Tuning a minibinder against a Pasteurellaceae ABM domain-containing protein

The starting design was an 86-residue minibinder with two short strands followed by two helices, which lay against a surface made mostly of loops on an ABM domain-containing protein from Pasteurellaceae. All structures and binding outcomes described here come from computation, and none were measured.

Target sequence: MKLIKTMAAALTFATTLSAQATPIVNLFELGIQQGQVAKYDEVGTHNITTSISAEQGTLAMYSIKQKNDPNMAYMFEIYADEQAYQAHLQSAQYKAFIQSSPQILTDHKKRIALEPQFLALEFTIQVQ

Starting binder sequence: KFEHQGKTYDVSGYSLEDAQFWLGKAKNKLQFHQYMLQQAQEEQKKEGLSEEEKKFLERFAKEQKEKIEFVQGAIAAFEEEVEEKQ

Computed backbone of the complex, before any changes:
Amino acid sequence: MKLIKTMAAALTFATTLSAQATPIVNLFELGIQQGQVAKYDEVGTHNITTSISAEQGTLAMYSIKQKNDPNMAYMFEIYADEQAYQAHLQSAQYKAFIQSSPQILTDHKKRIALEPQFLALEFTIQVQ
Amino acid sequence: KFEHQGKTYDVSGYSLEDAQFWLGKAKNKLQFHQYMLQQAQEEQKKEGLSEEEKKFLERFAKEQKEKIEFVQGAIAAFEEEVEEKQ
Repeated sequence: MKLIKTMAAALTFATTLSAQATPIVNLFELGIQQGQVAKYDEVGTHNITTSISAEQGTLAMYSIKQKNDPNMAYMFEIYADEQAYQAHLQSAQYKAFIQSSPQILTDHKKRIALEPQFLALEFTIQVQ
Repeated sequence: KFEHQGKTYDVSGYSLEDAQFWLGKAKNKLQFHQYMLQQAQEEQKKEGLSEEEKKFLERFAKEQKEKIEFVQGAIAAFEEEVEEKQ
């Protein structure tokens, strides 16, 4: 008599689904109000530079414009995991961007949460 | 300090605060590269991959393994600096 129920449940717990936290990847598509591109760039740059330099889990933030429409912007963001993303949402620079957005952005605001597939990021350290 | 691919990286000049910050960044990057490697290895198990897809997955997985080795070296070096400077 062999057996038995050894199977499925133990294998399920052995899959290590919780061992590798899933990166959070967002693509925002944002309309900028006429005459507000410079202000968008100023506030967005502050959000990016402060977040990258101060947040251990904010891996990438890329500000991009449509080639032929500077009032259509994209923000592509990668966070190490949900905890890292929540830390960014609580940051002063993120909240400042959100507070500014009614005067800068149109009603065209799309958040596209993405499933990471193959992301090639570098980690560099300064040596001297 | 640590070595990677014939290059030496010396982090002894970091303050305690900076070493702690970079240690946290390195741990987050390790987690990220481990996830990317896992995804590539799962894709390699699929049937019907073209030769081009197989080559891409092999290269991508190899690159993630190299990044993991680099980041693990950085973590060990920063952990040593934090311990020494506390």

The binder's first helix covered much of the site. Its N28 and Q31 made hydrogen bonds around target Q56, A80 and D81, while F32 rested against target P23, L59, L119 and L121, and Y35 against Q20, T22, P23 and P116. Both helices met the largely hydrophobic stretch near the end of the target chain. Binder M36, E43, F56, L57 and F60 gathered around target F118, and binder W22, A26, K29, F70 and V71 around target F123. Further along, binder F2, Y9 and F78 touched target I125. In each round, a script made one mutation in the best design so far.

Round 1. Against the starting design, Q31R was predicted to leave binding about the same. The glutamine, on the first helix, had touched target A21 and formed hydrogen bonds with D81 and the backbone of A80. Arginine exchanged these for a salt bridge to D81, and binder N28 lost its packing against target Q56. Pairing opposite charges can help, but here it seems only to have replaced what a well-placed neutral side chain already supplied. Q31 stayed.

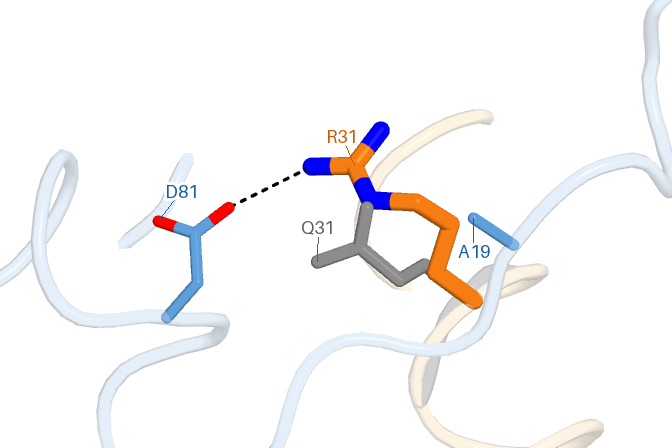
Q31R near target A19 and D81, with the old binder laid onto the new pose, the old side chain in gray, the new one in orange and target residues in blue. These views use one predicted model apiece and draw its polar contacts as dashes; the discussion ignores those that don't recur across predictions.

Round 2. The mutation was F2Y, and the result was a looser predicted binder than the starting design. The phenylalanine, on the first strand, had leaned against target I125, whereas tyrosine made no lasting contact with the target. Binder W22 also came away from I125, although K25 gained a hydrogen bond to the backbone of target E55. The added hydroxyl may have been a poor fit for this hydrophobic spot, and F2 was retained.

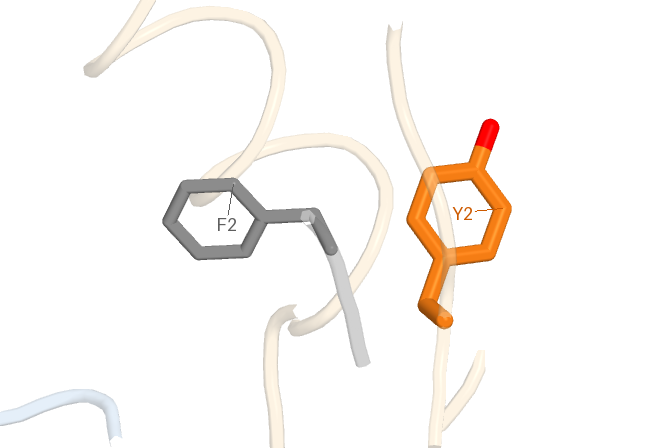
F2Y, with the old binder laid onto the new pose and no target residue near enough to be drawn.

Round 3. The binder bearing F60V was predicted to engage the target far less tightly than the starting design. From the second helix, the phenylalanine had spanned target F118 and L119, but the shorter valine reached only F118. Binder Y35 lost its contact with target Q20. New contacts from binder K25, F32 and Y35 to target T58, I78 and E115, respectively, did not compensate. The likely cost was poorer coverage of a hydrophobic patch, and the mutation was dropped.

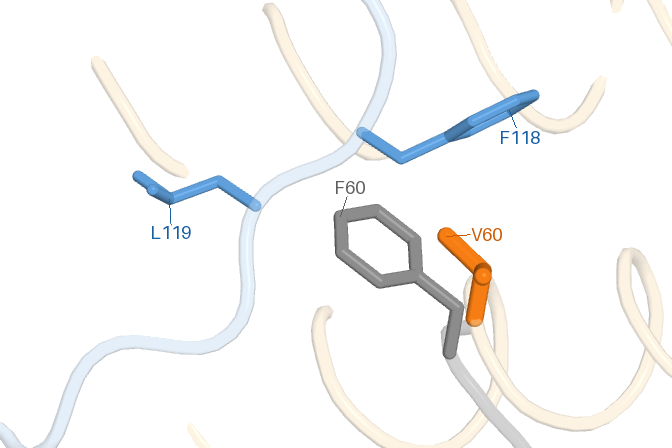
F60V beside target F118 and L119.

Round 4. The predicted effect of F78Y was weaker engagement than in the starting design. Late in the second helix, this ring gave up its contact with target I125 and instead formed a hydrogen bond to the backbone of Q126. Binder W22 likewise moved from I125 to Q126. Binder Y14 gained packing against Q126 and K25 a bond to the backbone of target E55, while Y35 lost target Q20. As in round 2, a hydroxyl had drawn an aromatic ring off I125, suggesting that nonpolar contact was worth more here than a new hydrogen bond. F78 stayed.

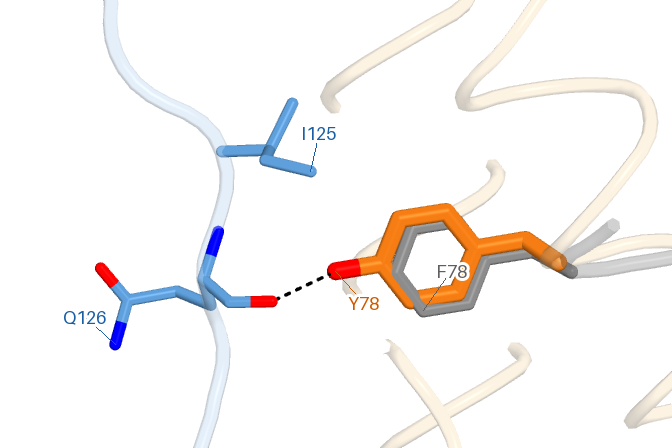
F78Y beside target I125 and Q126.

Round 5. Compared with the starting design, Q34R was predicted to leave binding essentially unchanged. Both glutamine and arginine lay against target Q20 from the first helix, and the positive charge found no new partner. Either long polar side chain appeared able to make this contact, so the starting design was kept.

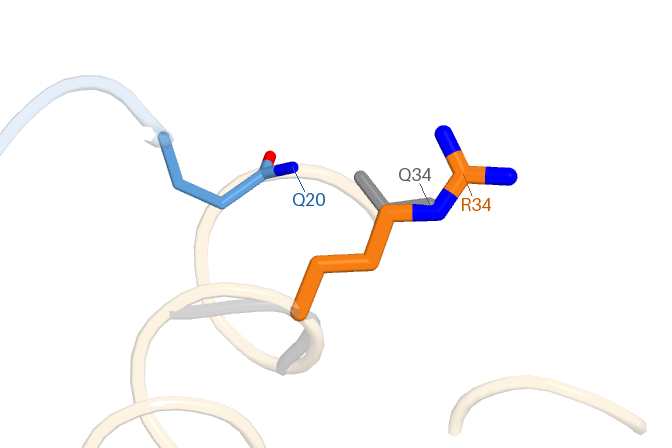
Q34R beside target Q20.

Round 6. Next came F56G, which gave a tighter predicted binder than the starting design. The phenylalanine, on the second helix, had been one of the residues around target F118, and glycine made no consistent contact in its place. The contacts do not explain the gain, especially as glycine tends to destabilize helices. Removing the ring may have eased crowding around F118, but that is a guess. The F56G binder became the best design so far.

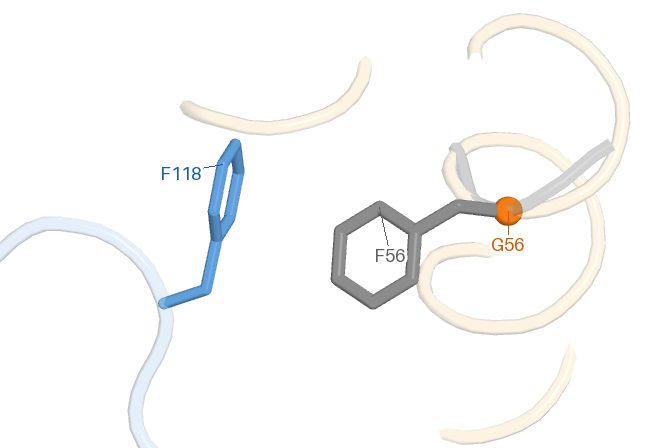
F56G beside target F118.

Round 7. With H33Y added, the binder was predicted to hold the target more tightly than the best design so far. The histidine, on the first helix, had only grazed target L121. Tyrosine settled against L121 and F123 and formed hydrogen bonds to the backbone of both. Binder K29 gained packing against L121 and K67 a bond to its backbone, while the backbone of binder F21 lost a bond to target Q56. Tyrosine probably suited this site because its ring could cover hydrophobic side chains while its hydroxyl reached the exposed backbone. H33Y was carried forward alongside F56G.

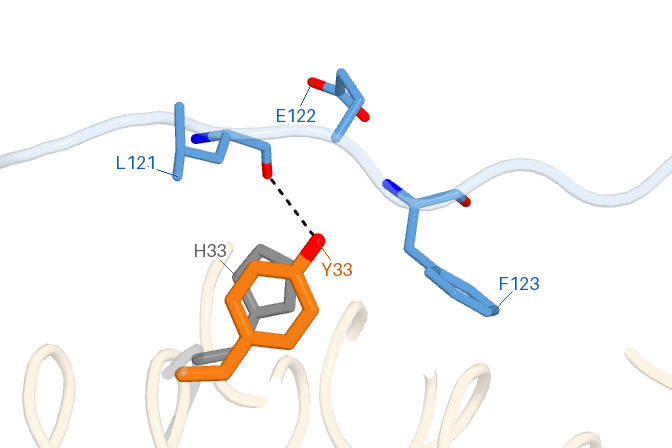
H33Y beside target L121, E122 and F123.

Round 8. For Q38R, predicted engagement was comparable to that of the best design so far. The glutamine, further along the first helix, had by now only a faint contact with target Q20, and arginine had an equally faint one with A21. Binder Y35 lost its packing against Q20. Position 38 seemed too peripheral for the swap to matter, and the mutation was set aside.

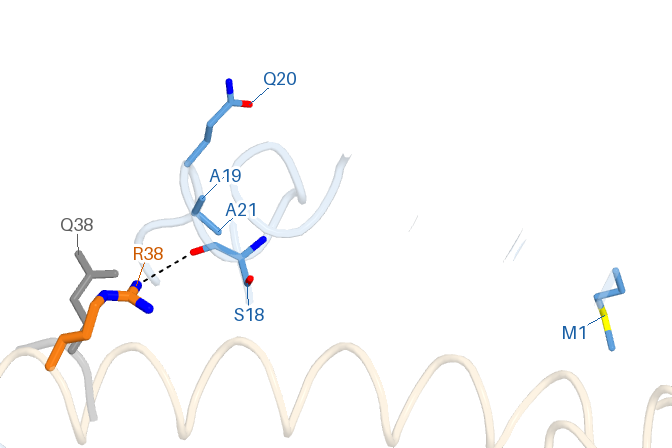
Q38R near target M1, S18, A19, Q20 and A21.

Round 9. Against the best design so far, K29F was predicted to make a better binder. The lysine, on the first helix, had lain among target L59, L121 and F123 while bonding to the backbone of E122. Phenylalanine gave up that bond and kept the same hydrophobic neighbors, which plausibly suited a ring better than a charged side chain. Binder K25 also gained hydrogen bonds to the backbone of target E55 and T58, along with contact with F123. Binder W22 left target I125, so that loss alone was unlikely to explain rounds 2 and 4. K29F joined F56G and H33Y.

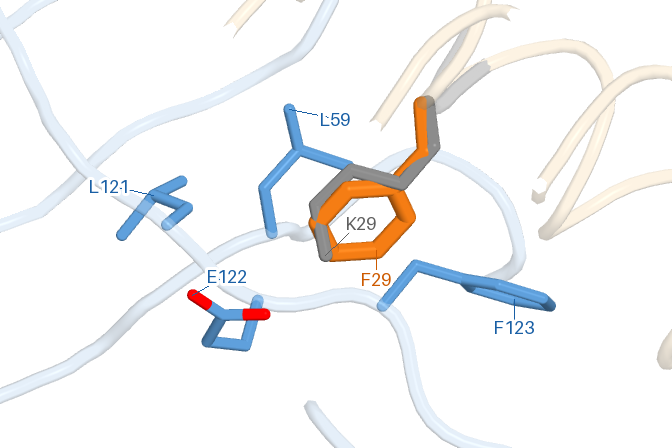
K29F among target L59, L121, E122 and F123.

Round 10. The mutation V11I produced a binder predicted to be about as tight as the best design so far. The valine sat in a binder loop and just brushed target I125 and V127. Isoleucine brushed Q126 as well, but its extra carbon apparently did not reach far enough to form a firm contact. V11 stayed.

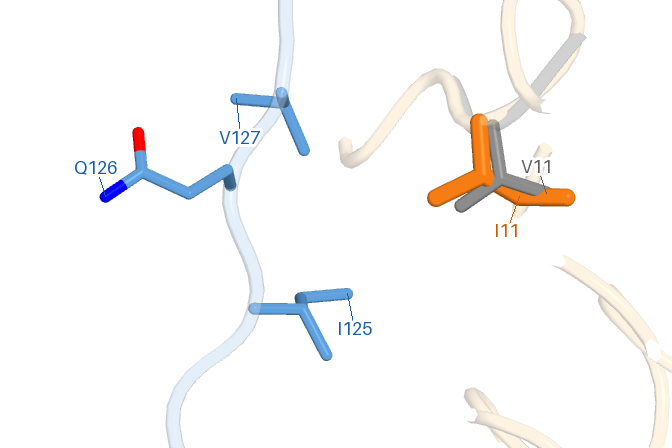
V11I near target I125, Q126 and V127.

Round 11. F60V was tried again, now with F56G, H33Y and K29F in place, and the binder was predicted to engage the target less tightly than the best design so far. Once more valine kept target F118 and lost L119. Binder M36 picked up target P116 and Q117, and Y35 bonded to target E115, but binder K25, Y33 and Q34 lost packing against target F123, L121 and Q20, respectively. The penalty was clear, though smaller than in round 3. Seeing it in two backgrounds strengthened the case for a large side chain here, and F60 was kept.

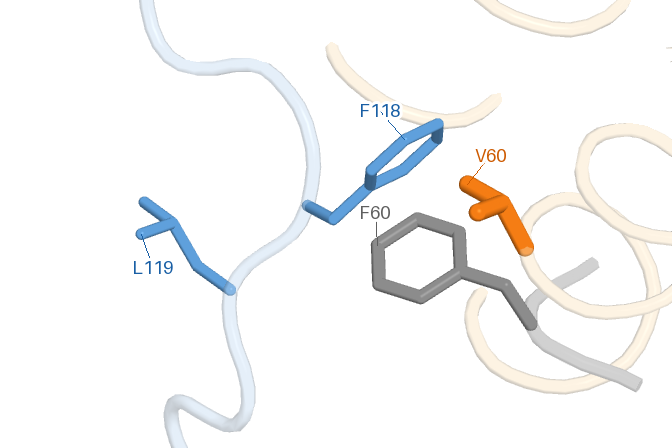
F60V in the updated binder, beside target F118 and L119.

Round 12. The predicted effect of E43D on engagement was negligible relative to the best design so far. The glutamate, near the end of the first helix, had rested against target F118, and the shorter aspartate hardly reached it. That contact probably contributed little, with binder M36, L57 and F60 still covering the same ring. E43 stayed.

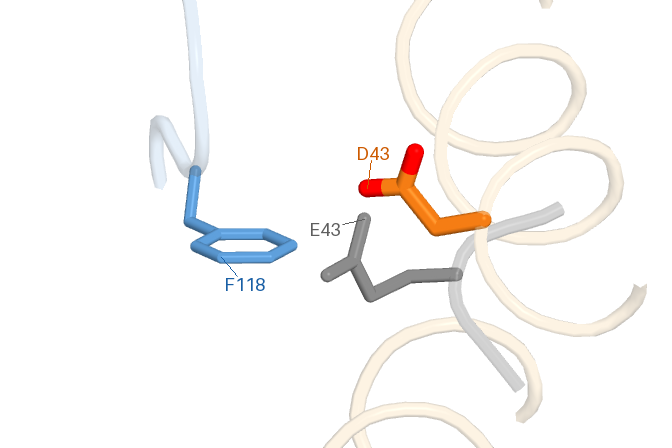
E43D near target F118.

Round 13. Set against the best design so far, F70Y was predicted to leave binding much as it was. The ring, on the second helix, stayed against target F123, and the new hydroxyl bonded to that residue's backbone. A hydroxyl must give up water to make such a bond, which may be why there was no net gain. Unlike the tyrosines at positions 2 and 78, this one preserved its hydrophobic contact, but it was not adopted.

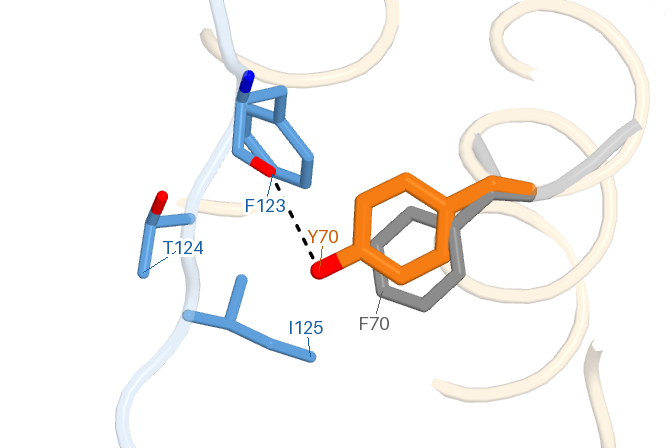
F70Y beside target F123, T124 and I125.

Round 14. With Q34M, the binder was predicted to be about as tight as the best design so far. Methionine did not maintain the contact that glutamine had made with target Q20. Together with round 5, this suggested that position 34 added little, since neither adding a charge nor losing the contact shifted the prediction. Q34 was retained.

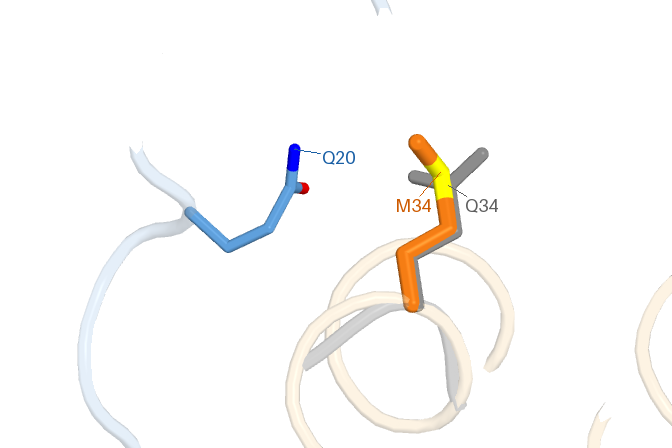
Q34M near target Q20, with the old binder laid onto the new pose.

Round 15. The binder bearing F29Y was predicted to engage the target about as tightly as the best design so far. Tyrosine kept the ring's contacts with target L59, L121 and F123 and added a hydrogen bond to the backbone of L59, while binder Q34 slipped off target Q20. The advantage over the original lysine therefore seemed to lie in the aromatic ring, with the hydroxyl optional. F29 stayed.

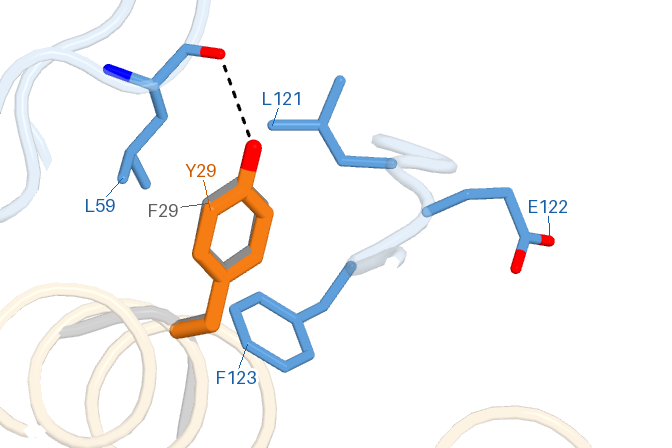
F29Y among target L59, L121, E122 and F123.

Round 16. For F60W, predicted engagement was on a par with the best design so far. Tryptophan covered target F118 and L119 and extended to A120, while binder M36 lost contact with F118. The position appeared to need a side chain large enough to reach L119, with no reward for further bulk. F60 was kept.

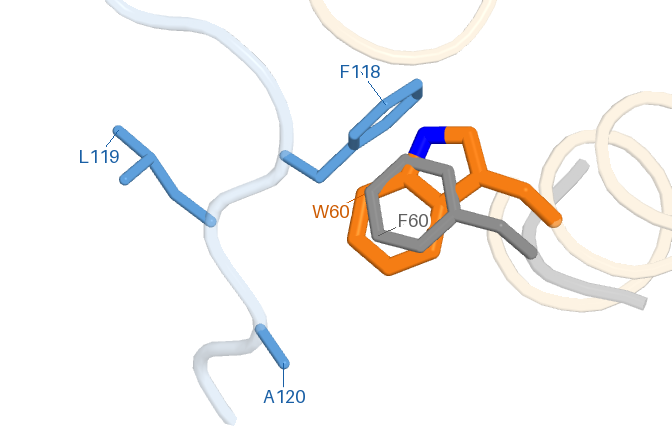
F60W beside target F118, L119 and A120.

The best design overall was the one from round 9, carrying K29F, H33Y and F56G. It was predicted to bind far better than the starting design, and its interface was modelled with confidence.

Final binder sequence: KFEHQGKTYDVSGYSLEDAQFWLGKAKNFLQFYQYMLQQAQEEQKKEGLSEEEKKGLERFAKEQKEKIEFVQGAIAAFEEEVEEKQ

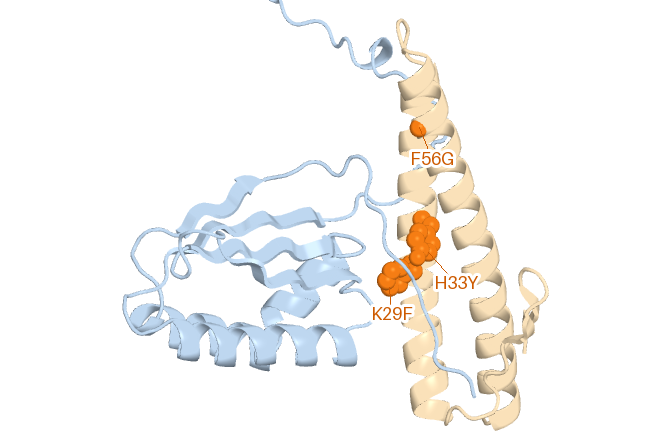
The whole final complex, with the target in pale blue, the binder in pale orange and the side chains that differ from the start as orange spheres.

For this target, the predictions favor aromatic coverage of the hydrophobic stretch from F118 to I125, together with nearby L59. On the binder, that means phenylalanine or tyrosine at position 29 against target L59, L121 and F123, and tyrosine at 33, where it can both cover side chains and bond to the backbone. Position 60 is best served by phenylalanine or tryptophan spanning target F118 and L119, positions 2 and 78 by phenylalanine against target I125, and position 70 by either phenylalanine or tyrosine. Binder F32 and Y35, and the hydrogen bonds from K25 and N28, also sit prominently in the modelled interface, though these positions were never mutated.

The predictions argue against shrinking position 60 to valine and against hydroxyls that pull rings away from target I125. Bulk is not favored everywhere, since glycine did better than phenylalanine at 56, for reasons that remain unclear. The swaps tried at binder positions 11, 31, 34, 38 and 43 offered no predicted gain. An added hydrogen bond or salt bridge was not enough on its own, and the gains that the contacts could explain came from fitting an aromatic ring against target L121 and F123.